Scientist: The target is a serine hydrolase from Pseudomonadota, possibly just one domain of it: MSLAVLAAATLLTASPAEAELQAAVAALPRSSAVHLEGRCLPQGRGAAVGLADADAGRPMTVDTPLRIASNTKTFTAATALRLWEQELLDLEAPIAGLIDPQLDALLRARGYDTGRITVRHLLTHSAGLYDHGSDPRFTQTLFGDPERRWSREDLVRLSMSYAGPQGAPGEKFLYSDTGYILLGDMIERITGQSLAAAVRDQLSLDRLGLASTWWEIMEPQPETAPDRARQFLGEREATGIDASMDLYGGGGLVMSARDMARFMAALFEGRVFARPETLAEMTRPGAHPGGDYYRMGLMAYGEGQAQAYWHSGFWGTVAYYSPGKGVAVAGVTVNQDGYRALDKQVQAQIDGFTPAVPCPGGMGR

The starting minibinder is: MSEKEKILSDSIWFLNFLMRQLKQIQEDLRELIEKNPNAHQSKKYSQLRQEIREVEKQIEKTIELIAEI

Computed backbone of the complex, before any changes:
Amino acid sequence: MSLAVLAAATLLTASPAEAELQAAVAALPRSSAVHLEGRCLPQGRGAAVGLADADAGRPMTVDTPLRIASNTKTFTAATALRLWEQELLDLEAPIAGLIDPQLDALLRARGYDTGRITVRHLLTHSAGLYDHGSDPRFTQTLFGDPERRWSREDLVRLSMSYAGPQGAPGEKFLYSDTGYILLGDMIERITGQSLAAAVRDQLSLDRLGLASTWWEIMEPQPETAPDRARQFLGEREATGIDASMDLYGGGGLVMSARDMARFMAALFEGRVFARPETLAEMTRPGAHPGGDYYRMGLMAYGEGQAQAYWHSGFWGTVAYYSPGKGVAVAGVTVNQDGYRALDKQVQAQIDGFTPAVPCPGGMGR
Amino acid sequence: MSEKEKILSDSIWFLNFLMRQLKQIQEDLRELIEKNPNAHQSKKYSQLRQEIREVEKQIEKTIELIAEI
Repeated sequence: MSLAVLAAATLLTASPAEAELQAAVAALPRSSAVHLEGRCLPQGRGAAVGLADADAGRPMTVDTPLRIASNTKTFTAATALRLWEQELLDLEAPIAGLIDPQLDALLRARGYDTGRITVRHLLTHSAGLYDHGSDPRFTQTLFGDPERRWSREDLVRLSMSYAGPQGAPGEKFLYSDTGYILLGDMIERITGQSLAAAVRDQLSLDRLGLASTWWEIMEPQPETAPDRARQFLGEREATGIDASMDLYGGGGLVMSARDMARFMAALFEGRVFARPETLAEMTRPGAHPGGDYYRMGLMAYGEGQAQAYWHSGFWGTVAYYSPGKGVAVAGVTVNQDGYRALDKQVQAQIDGFTPAVPCPGGMGR
Repeated sequence: MSEKEKILSDSIWFLNFLMRQLKQIQEDLRELIEKNPNAHQSKKYSQLRQEIREVEKQIEKTIELIAEI
């Protein structure tokens, strides 16, 4: 077989869907990666554009890791639900008996009724907790003192200094990073492990083959993982902000687009939970205002067969899974100001997905 | 530059960053409406409106921070 025939055969194997994805990703305004995989696309498909590190000339790939910020909440919630299905955690239990007594005291001193706030309220963002993560005073501190190390207690104390209760427990959806920091605390107390170790064990991350995934500070970078991307907020580089500012369950993971899509597929396709009822609980809408939008570590997008579950990360990450289409789509971009173009492209990929061959069955088959 | 001047500069920078985000969300909303005149009944419209409200809230708090300096 001649080299010309080999070259022609190689060129002829590119699908129209691969070429369309490559063109769409190449048009994104910032260095980015997008990856799709799932039961209806088992071989996966991905594309990347630009540089992970412009000074080093290192290309962006679908395996390039970066901070995923609030995309971590899907993992924290899934870990809590793994403990729930093992009867080690009751979703209806008050947090007063589950979180560190010092954290409980801080909340009570600020007027929170930790005897009425439940684990479910934290998971669904319906506890009435203020969100220190969205307060501009927190952002100011991060840029003014980027090397500062934060403990979990430091962050809770800071949140309590900003404001008190924003509503009654169970009253409404009100996103709070502080609430997921408390979930991280109770996971550590229940398991006796670091949050990173508990998440890795409970979700079987090693078995899932997530080669570019680790908890910053708490775990070493895997030896085979590429070096992570430098990350930006507009013209300001944020890579050097100490990881402890977003580490304790509201954030903390470093992941690639491939690993994000792979985890979403595993979660929804029966490779994470022991029981299908657990995933049903994770995706169940709450009756409170906003409970149809945010579930447990996931938001809902779309309708009917196009319905997907998703989450985003502050620095420019997003992941979706569509049960009806049997596909996950994840994207990462190195600059937060490119996030909206990235998310629009990721939504277009999932909305327009049609498997090349009939895709059999639902989960568990 | 004094600590006060740095805090003010960082806060103004962040305000400009938020204004750019708001502009982008508003452009996405305009594009959605242009493509579908009845889009205001969709989940996507509702999501974009919620994102606008959240960014507007952050802008208000950032202005308050600047005023305290």

All structures and binding outcomes here are computational predictions, and none has been measured.

With the starting design as the reference, what does W13F+K43P do to the binder?

Colleague: Predicted binding is about the same. In helix 1, Phe13 keeps tryptophan's contacts with the target's Phe143, Leu233, Glu235 and Arg236 but loses its hydrogen bond to Glu235. In helix 2, Pro43 gives up lysine's hydrogen bond to the target's Gly302 backbone and rests against Tyr301 and Gly302. Neither bond seems essential.

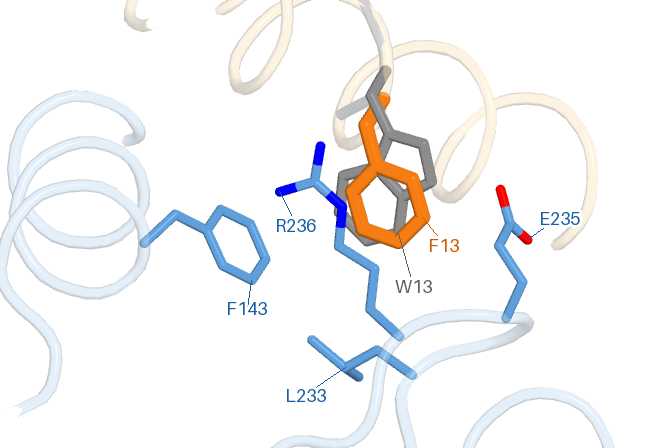
W13F is shown with the old side chain gray, the new one orange, and target residues Phe143, Leu233, Glu235 and Arg236 blue. Only one of the repeated predictions is pictured each time, with dashes for its possible hydrogen bonds; the text counts only contacts that most of the models share.

Scientist: What about D10Q+W13Y+F14L, all in helix 1?

Colleague: That mutant is predicted to bind far more weakly, with no reliable placement on the target. Gln10 lacks the charge that pairs Asp10 with the target's Arg236, Tyr13 reshapes a well-surrounded ring, and Leu14 removes the ring beside the target's Thr139. Any of these could be responsible.

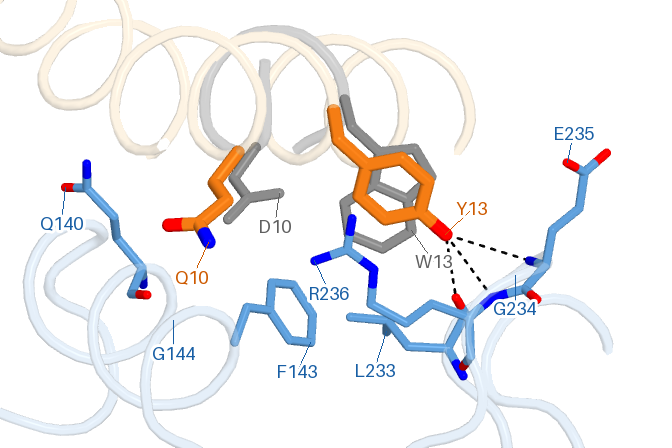
W13Y and D10Q appear with target residues including Phe143, Leu233, Glu235 and Arg236.

Scientist: How does F17Q+K44Y+E51N fare?

Colleague: It brings a large predicted loss, and its position on the target is uncertain. In the reference, Phe17 lies against the target's Leu233 and Gln336, Lys44 meets Tyr301, and Glu51 forms a salt bridge with Arg340. Losing a hydrophobic ring and a charge pair together could plausibly undo the fit.

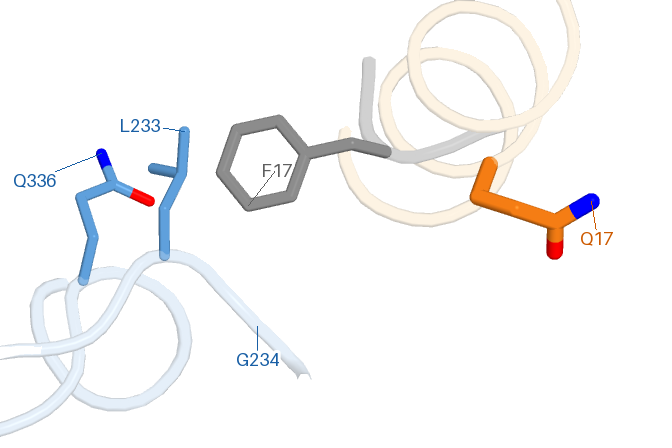
F17Q, laid onto the reference pose, is shown with target residues Leu233, Gly234 and Gln336.

Scientist: And I7R+F17E+E51K?

Colleague: It too is predicted to bind far worse, with no dependable arrangement. Arg7 replaces the isoleucine touching the target's Gln140, Glu17 would put a charge beside hydrophobic Leu233, and Lys51 would face Arg340 with a like charge. This mutant and the previous one both alter positions 17 and 51, so I suspect those but cannot separate them.

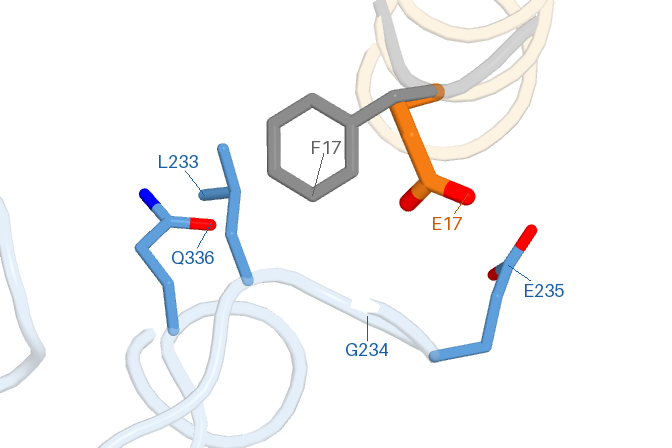
F17E, overlaid on the reference pose, appears with target residues Leu233, Gly234, Glu235 and Gln336.

Scientist: What happens with W13L+D28T+K43P?

Colleague: Predicted binding is much weaker, and no clear complex emerges. Thr28 cannot make Asp28's salt bridges to the target's Arg340 and Lys344, and Leu13 offers less surface than a ring. Pro43 is tolerated alongside Phe13, so the other two mutations are likelier causes.

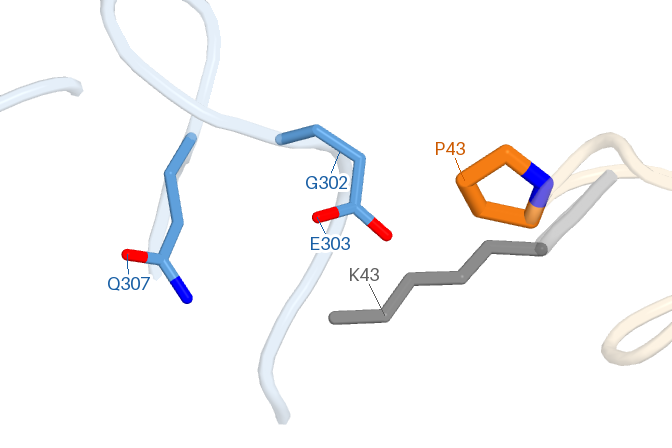
K43P, superimposed on the reference pose, is shown with target residues Gly302, Glu303 and Gln307.

Scientist: How about W13F+F14Y+K43P?

Colleague: There is essentially no predicted change. Phe13 again holds tryptophan's place, and Pro43 touches the target's Gly302. Tyr14 keeps the contact with the target's Thr139 and also reaches Pro136 and Leu233, without apparent benefit.

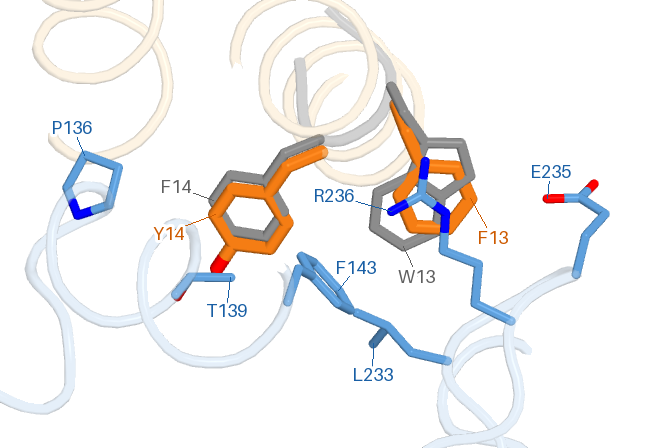
W13F and F14Y appear with target residues including Pro136, Thr139, Phe143 and Leu233.

Scientist: What does R20K+D28S give?

Colleague: It is predicted to bind about as well as the reference. Lys20 drops arginine's salt bridge to the target's Glu235, Ser28 loses those to Arg340 and Lys344, and the binder's Ile25 parts from Arg340. These charge pairs seem dispensable, perhaps because water competes for them. That points toward Leu13 as the problem in W13L+D28T+K43P, though threonine and serine need not behave alike.

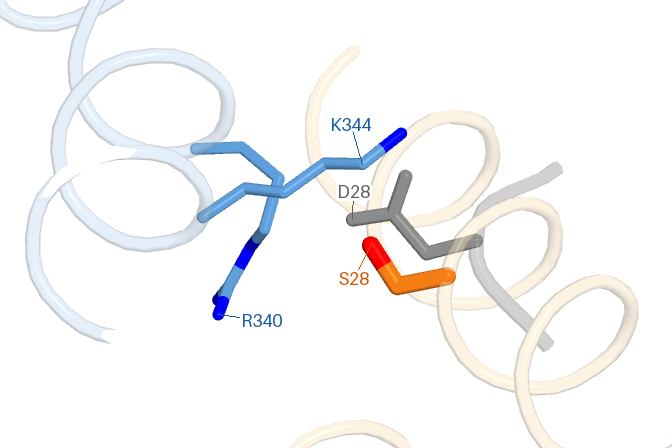
D28S is shown with target residues Arg340 and Lys344.

Scientist: And W13E+K44Q?

Colleague: The predicted loss is large, with no trustworthy binding geometry. Glu13 would put a negative charge near the target's Glu235 and remove the ring covering Phe143 and Leu233. That seems the likelier cause, although Gln44 also replaces the lysine beside the target's Tyr301.

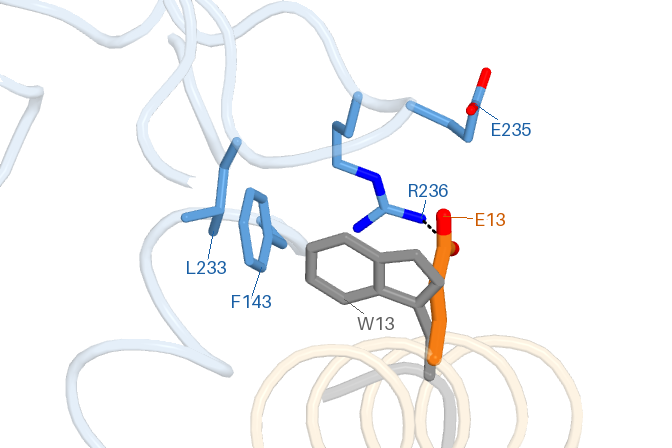
W13E appears with target residues Phe143, Leu233, Glu235 and Arg236.

Scientist: What about Q47K+L65F, both in helix 2?

Colleague: This mutant is predicted to bind far more tightly and becomes the reference. Gln47 only grazes the target's Tyr293, Tyr301 and Trp310. Lys47 lies against Tyr301 and Trp310 and forms a salt bridge with Asp343, despite positive Arg340 nearby. Lysine suits such a site, with a hydrocarbon stem for the rings and a charged tip for the acid. Phe65 extends leucine's contact with the target's Pro136 to Arg137 and Gln140, while the binder's Asp10 and Phe14 now touch Phe143. Either mutation, or both, could supply the gain.

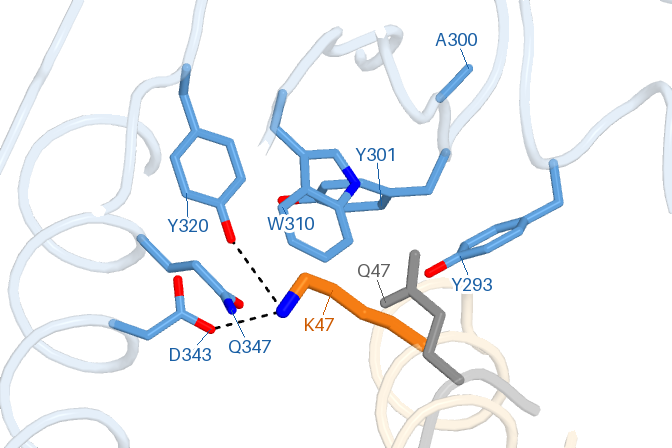
Q47K is shown with target residues including Tyr293, Tyr301, Trp310 and Asp343.

Scientist: How does I7Q+D10G compare with that?

Colleague: It is predicted to bind much worse. Gln7 only brushes the target's Gln140. Gly10 makes a backbone hydrogen bond there but loses aspartate's salt bridge to Arg236 and contact with Phe143. The binder's Trp13 and Phe14 also leave Phe143. Glycine may both leave a gap and loosen the helix.

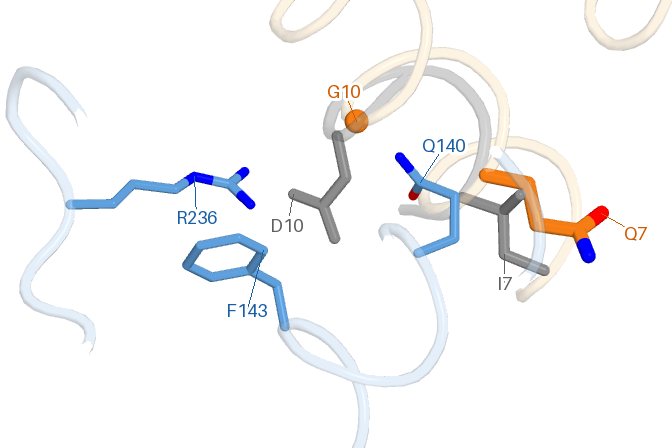
D10G and I7Q appear with target residues Gln140, Phe143 and Arg236.

Scientist: And K6R+F65W?

Colleague: Predicted binding hardly moves. Lys6 only skims the target's Phe143, and Arg6 finds no lasting partner. Trp65 keeps the target's Pro136 and Arg137 but loses Gln140, so the larger ring offers no evident advantage.

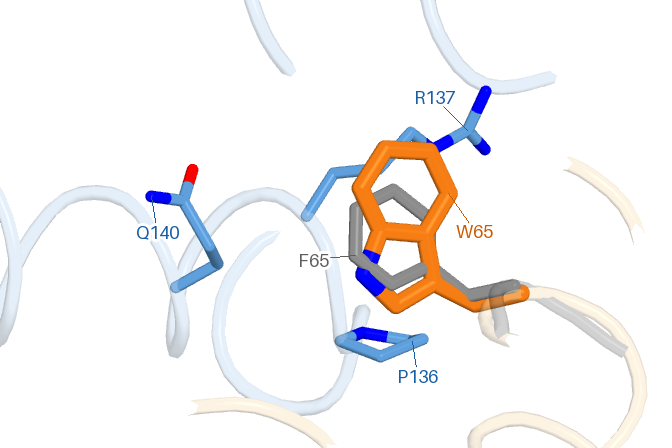
F65W is shown with target residues Pro136, Arg137 and Gln140.

Scientist: What comes of F14Y+I25T+K47L?

Colleague: A large predicted loss. Leu47 still touches the target's Tyr301 but gives up Trp310 and the Asp343 salt bridge. Thr25 keeps little of isoleucine's contact with Arg340, and Tyr14 retains Thr139 but loses Phe143. Since Tyr14 is tolerated in an earlier mutant, I suspect the loss of Lys47 most, though Thr25 may contribute.

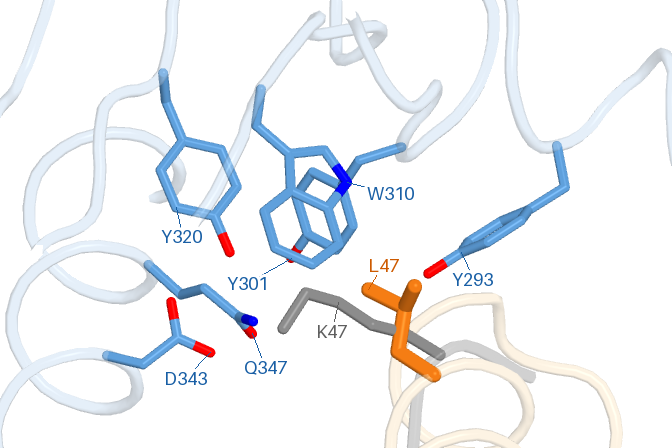
K47L appears with target residues including Tyr301, Trp310 and Asp343.

Scientist: How does D10F+Q50R+K61M do?

Colleague: It is predicted to bind better and takes over as the reference. Phe10 trades the salt bridge for a broad contact with the target's Thr139, Gln140, Phe143 and Arg236, while the binder's Trp13 and Phe14 leave Phe143. Arg50, like glutamine, lies against the target's Tyr293, where a positive charge may suit the ring. Met61 loses lysine's hydrogen bond to the target's Ser134 but stays against nonpolar Pro136, and the binder's Gln58 now bonds to the Ser134 backbone. No single mutation can take the credit.

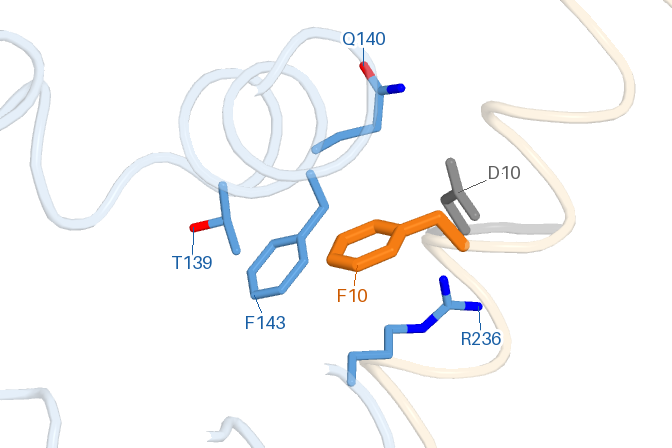
D10F is shown with target residues Thr139, Gln140, Phe143 and Arg236.

Scientist: What about I7M+F10D+W13F?

Colleague: The prediction is about level with the reference. Met7 keeps the contact with the target's Gln140. Asp10 restores the Arg236 salt bridge, and Phe13 reaches Phe143 while losing the hydrogen bond to Glu235. So Phe10 may not be essential to the preceding gain.

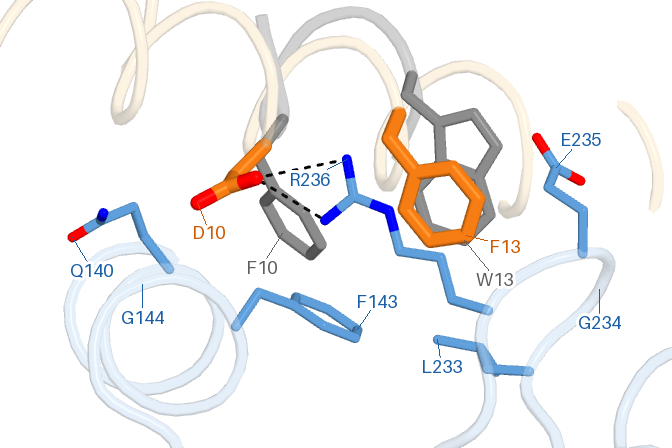
F10D and W13F appear with target residues including Phe143, Leu233, Glu235 and Arg236.

Scientist: And F10D+K44R+F65Y?

Colleague: Again, predicted binding is roughly unchanged. Asp10 pairs with the target's Arg236, and the binder's Trp13 and Phe14 return to Phe143, which may offset the missing ring. Arg44 exchanges lysine's salt bridge to the target's Asp351 for a hydrogen bond to Gln347. Tyr65 keeps the target's Pro136 and Arg137 and adds Gln140.

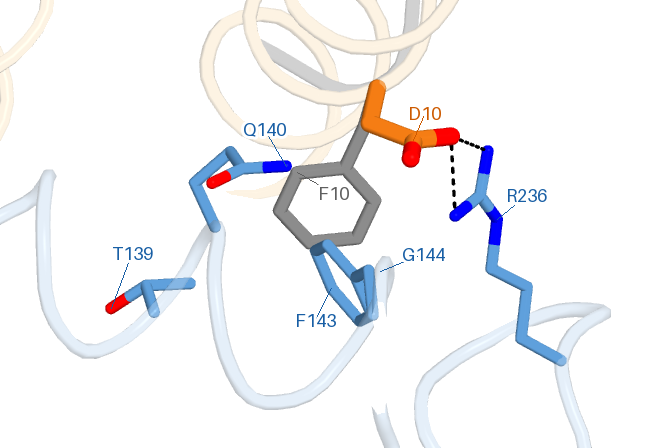
F10D is shown with target residues including Gln140, Phe143 and Arg236.

Scientist: What does I7E+Q21D+K43P do?

Colleague: It is predicted to bind more tightly and becomes the reference. Asp21 replaces glutamine's hydrogen bond to the target's Gln336 with a salt bridge to Arg340. Lys47 also no longer sits close to that like charge. Glu7 still touches the target's Gln140, and Pro43 keeps lysine's contacts with Tyr301 and Gly302. The new charge pair is a plausible source of the gain, but it is not isolated.

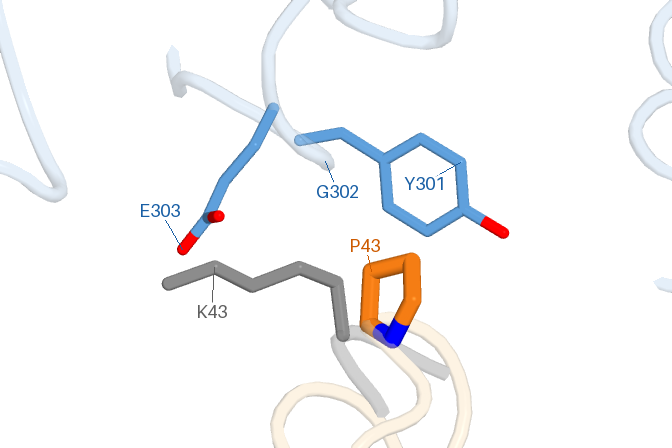
K43P appears with target residues Tyr301, Gly302 and Glu303.

Scientist: Which design is best overall?

Colleague: That one, carrying I7E+D10F+Q21D+K43P+Q47K+Q50R+K61M+L65F. It is predicted to bind far more tightly than the starting design, with a confidently modelled interface.

Its sequence is: MSEKEKELSFSIWFLNFLMRDLKQIQEDLRELIEKNPNAHQSPKYSKLRREIREVEKQIEMTIEFIAEI

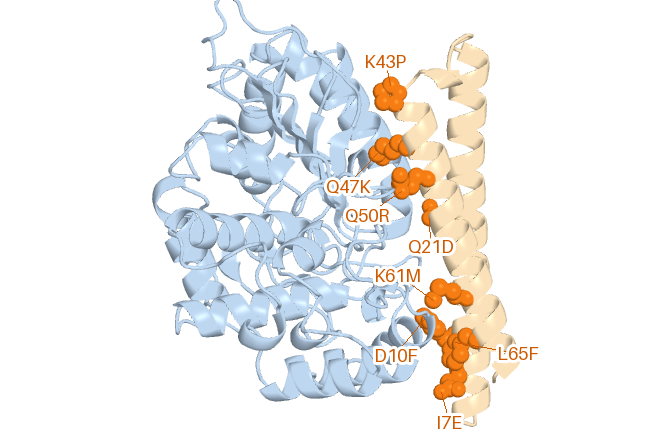
The final complex shows the target in pale blue and the binder in pale orange, with side chains that differ from the start as orange spheres.

Scientist: So what does this target want from a binder?

Colleague: On helix 1, the predictions favor aromatic side chains against the target's Thr139, Phe143 and Leu233: tryptophan or phenylalanine at binder position 13, phenylalanine or tyrosine at 14, and phenylalanine at 17. Position 10 accepts aspartate or phenylalanine beside the target's Arg236. Acids at 21 and 51 complement the target's Arg340, whereas the salt bridges from 20 and 28 appear optional.

On helix 2, they favor lysine at 47, lying along the target's Tyr301 and Trp310 and pairing with Asp343, and an aromatic ring at 65 over Pro136 and Arg137. Arg50 and Met61 arrive in the same predicted gain and are worth keeping.

The substitutions to avoid, judged only from combined mutations, are glycine or glutamine at 10, leucine, glutamate or possibly tyrosine at 13, polar replacements at 17, loss of the acid at 51, and leucine at 47.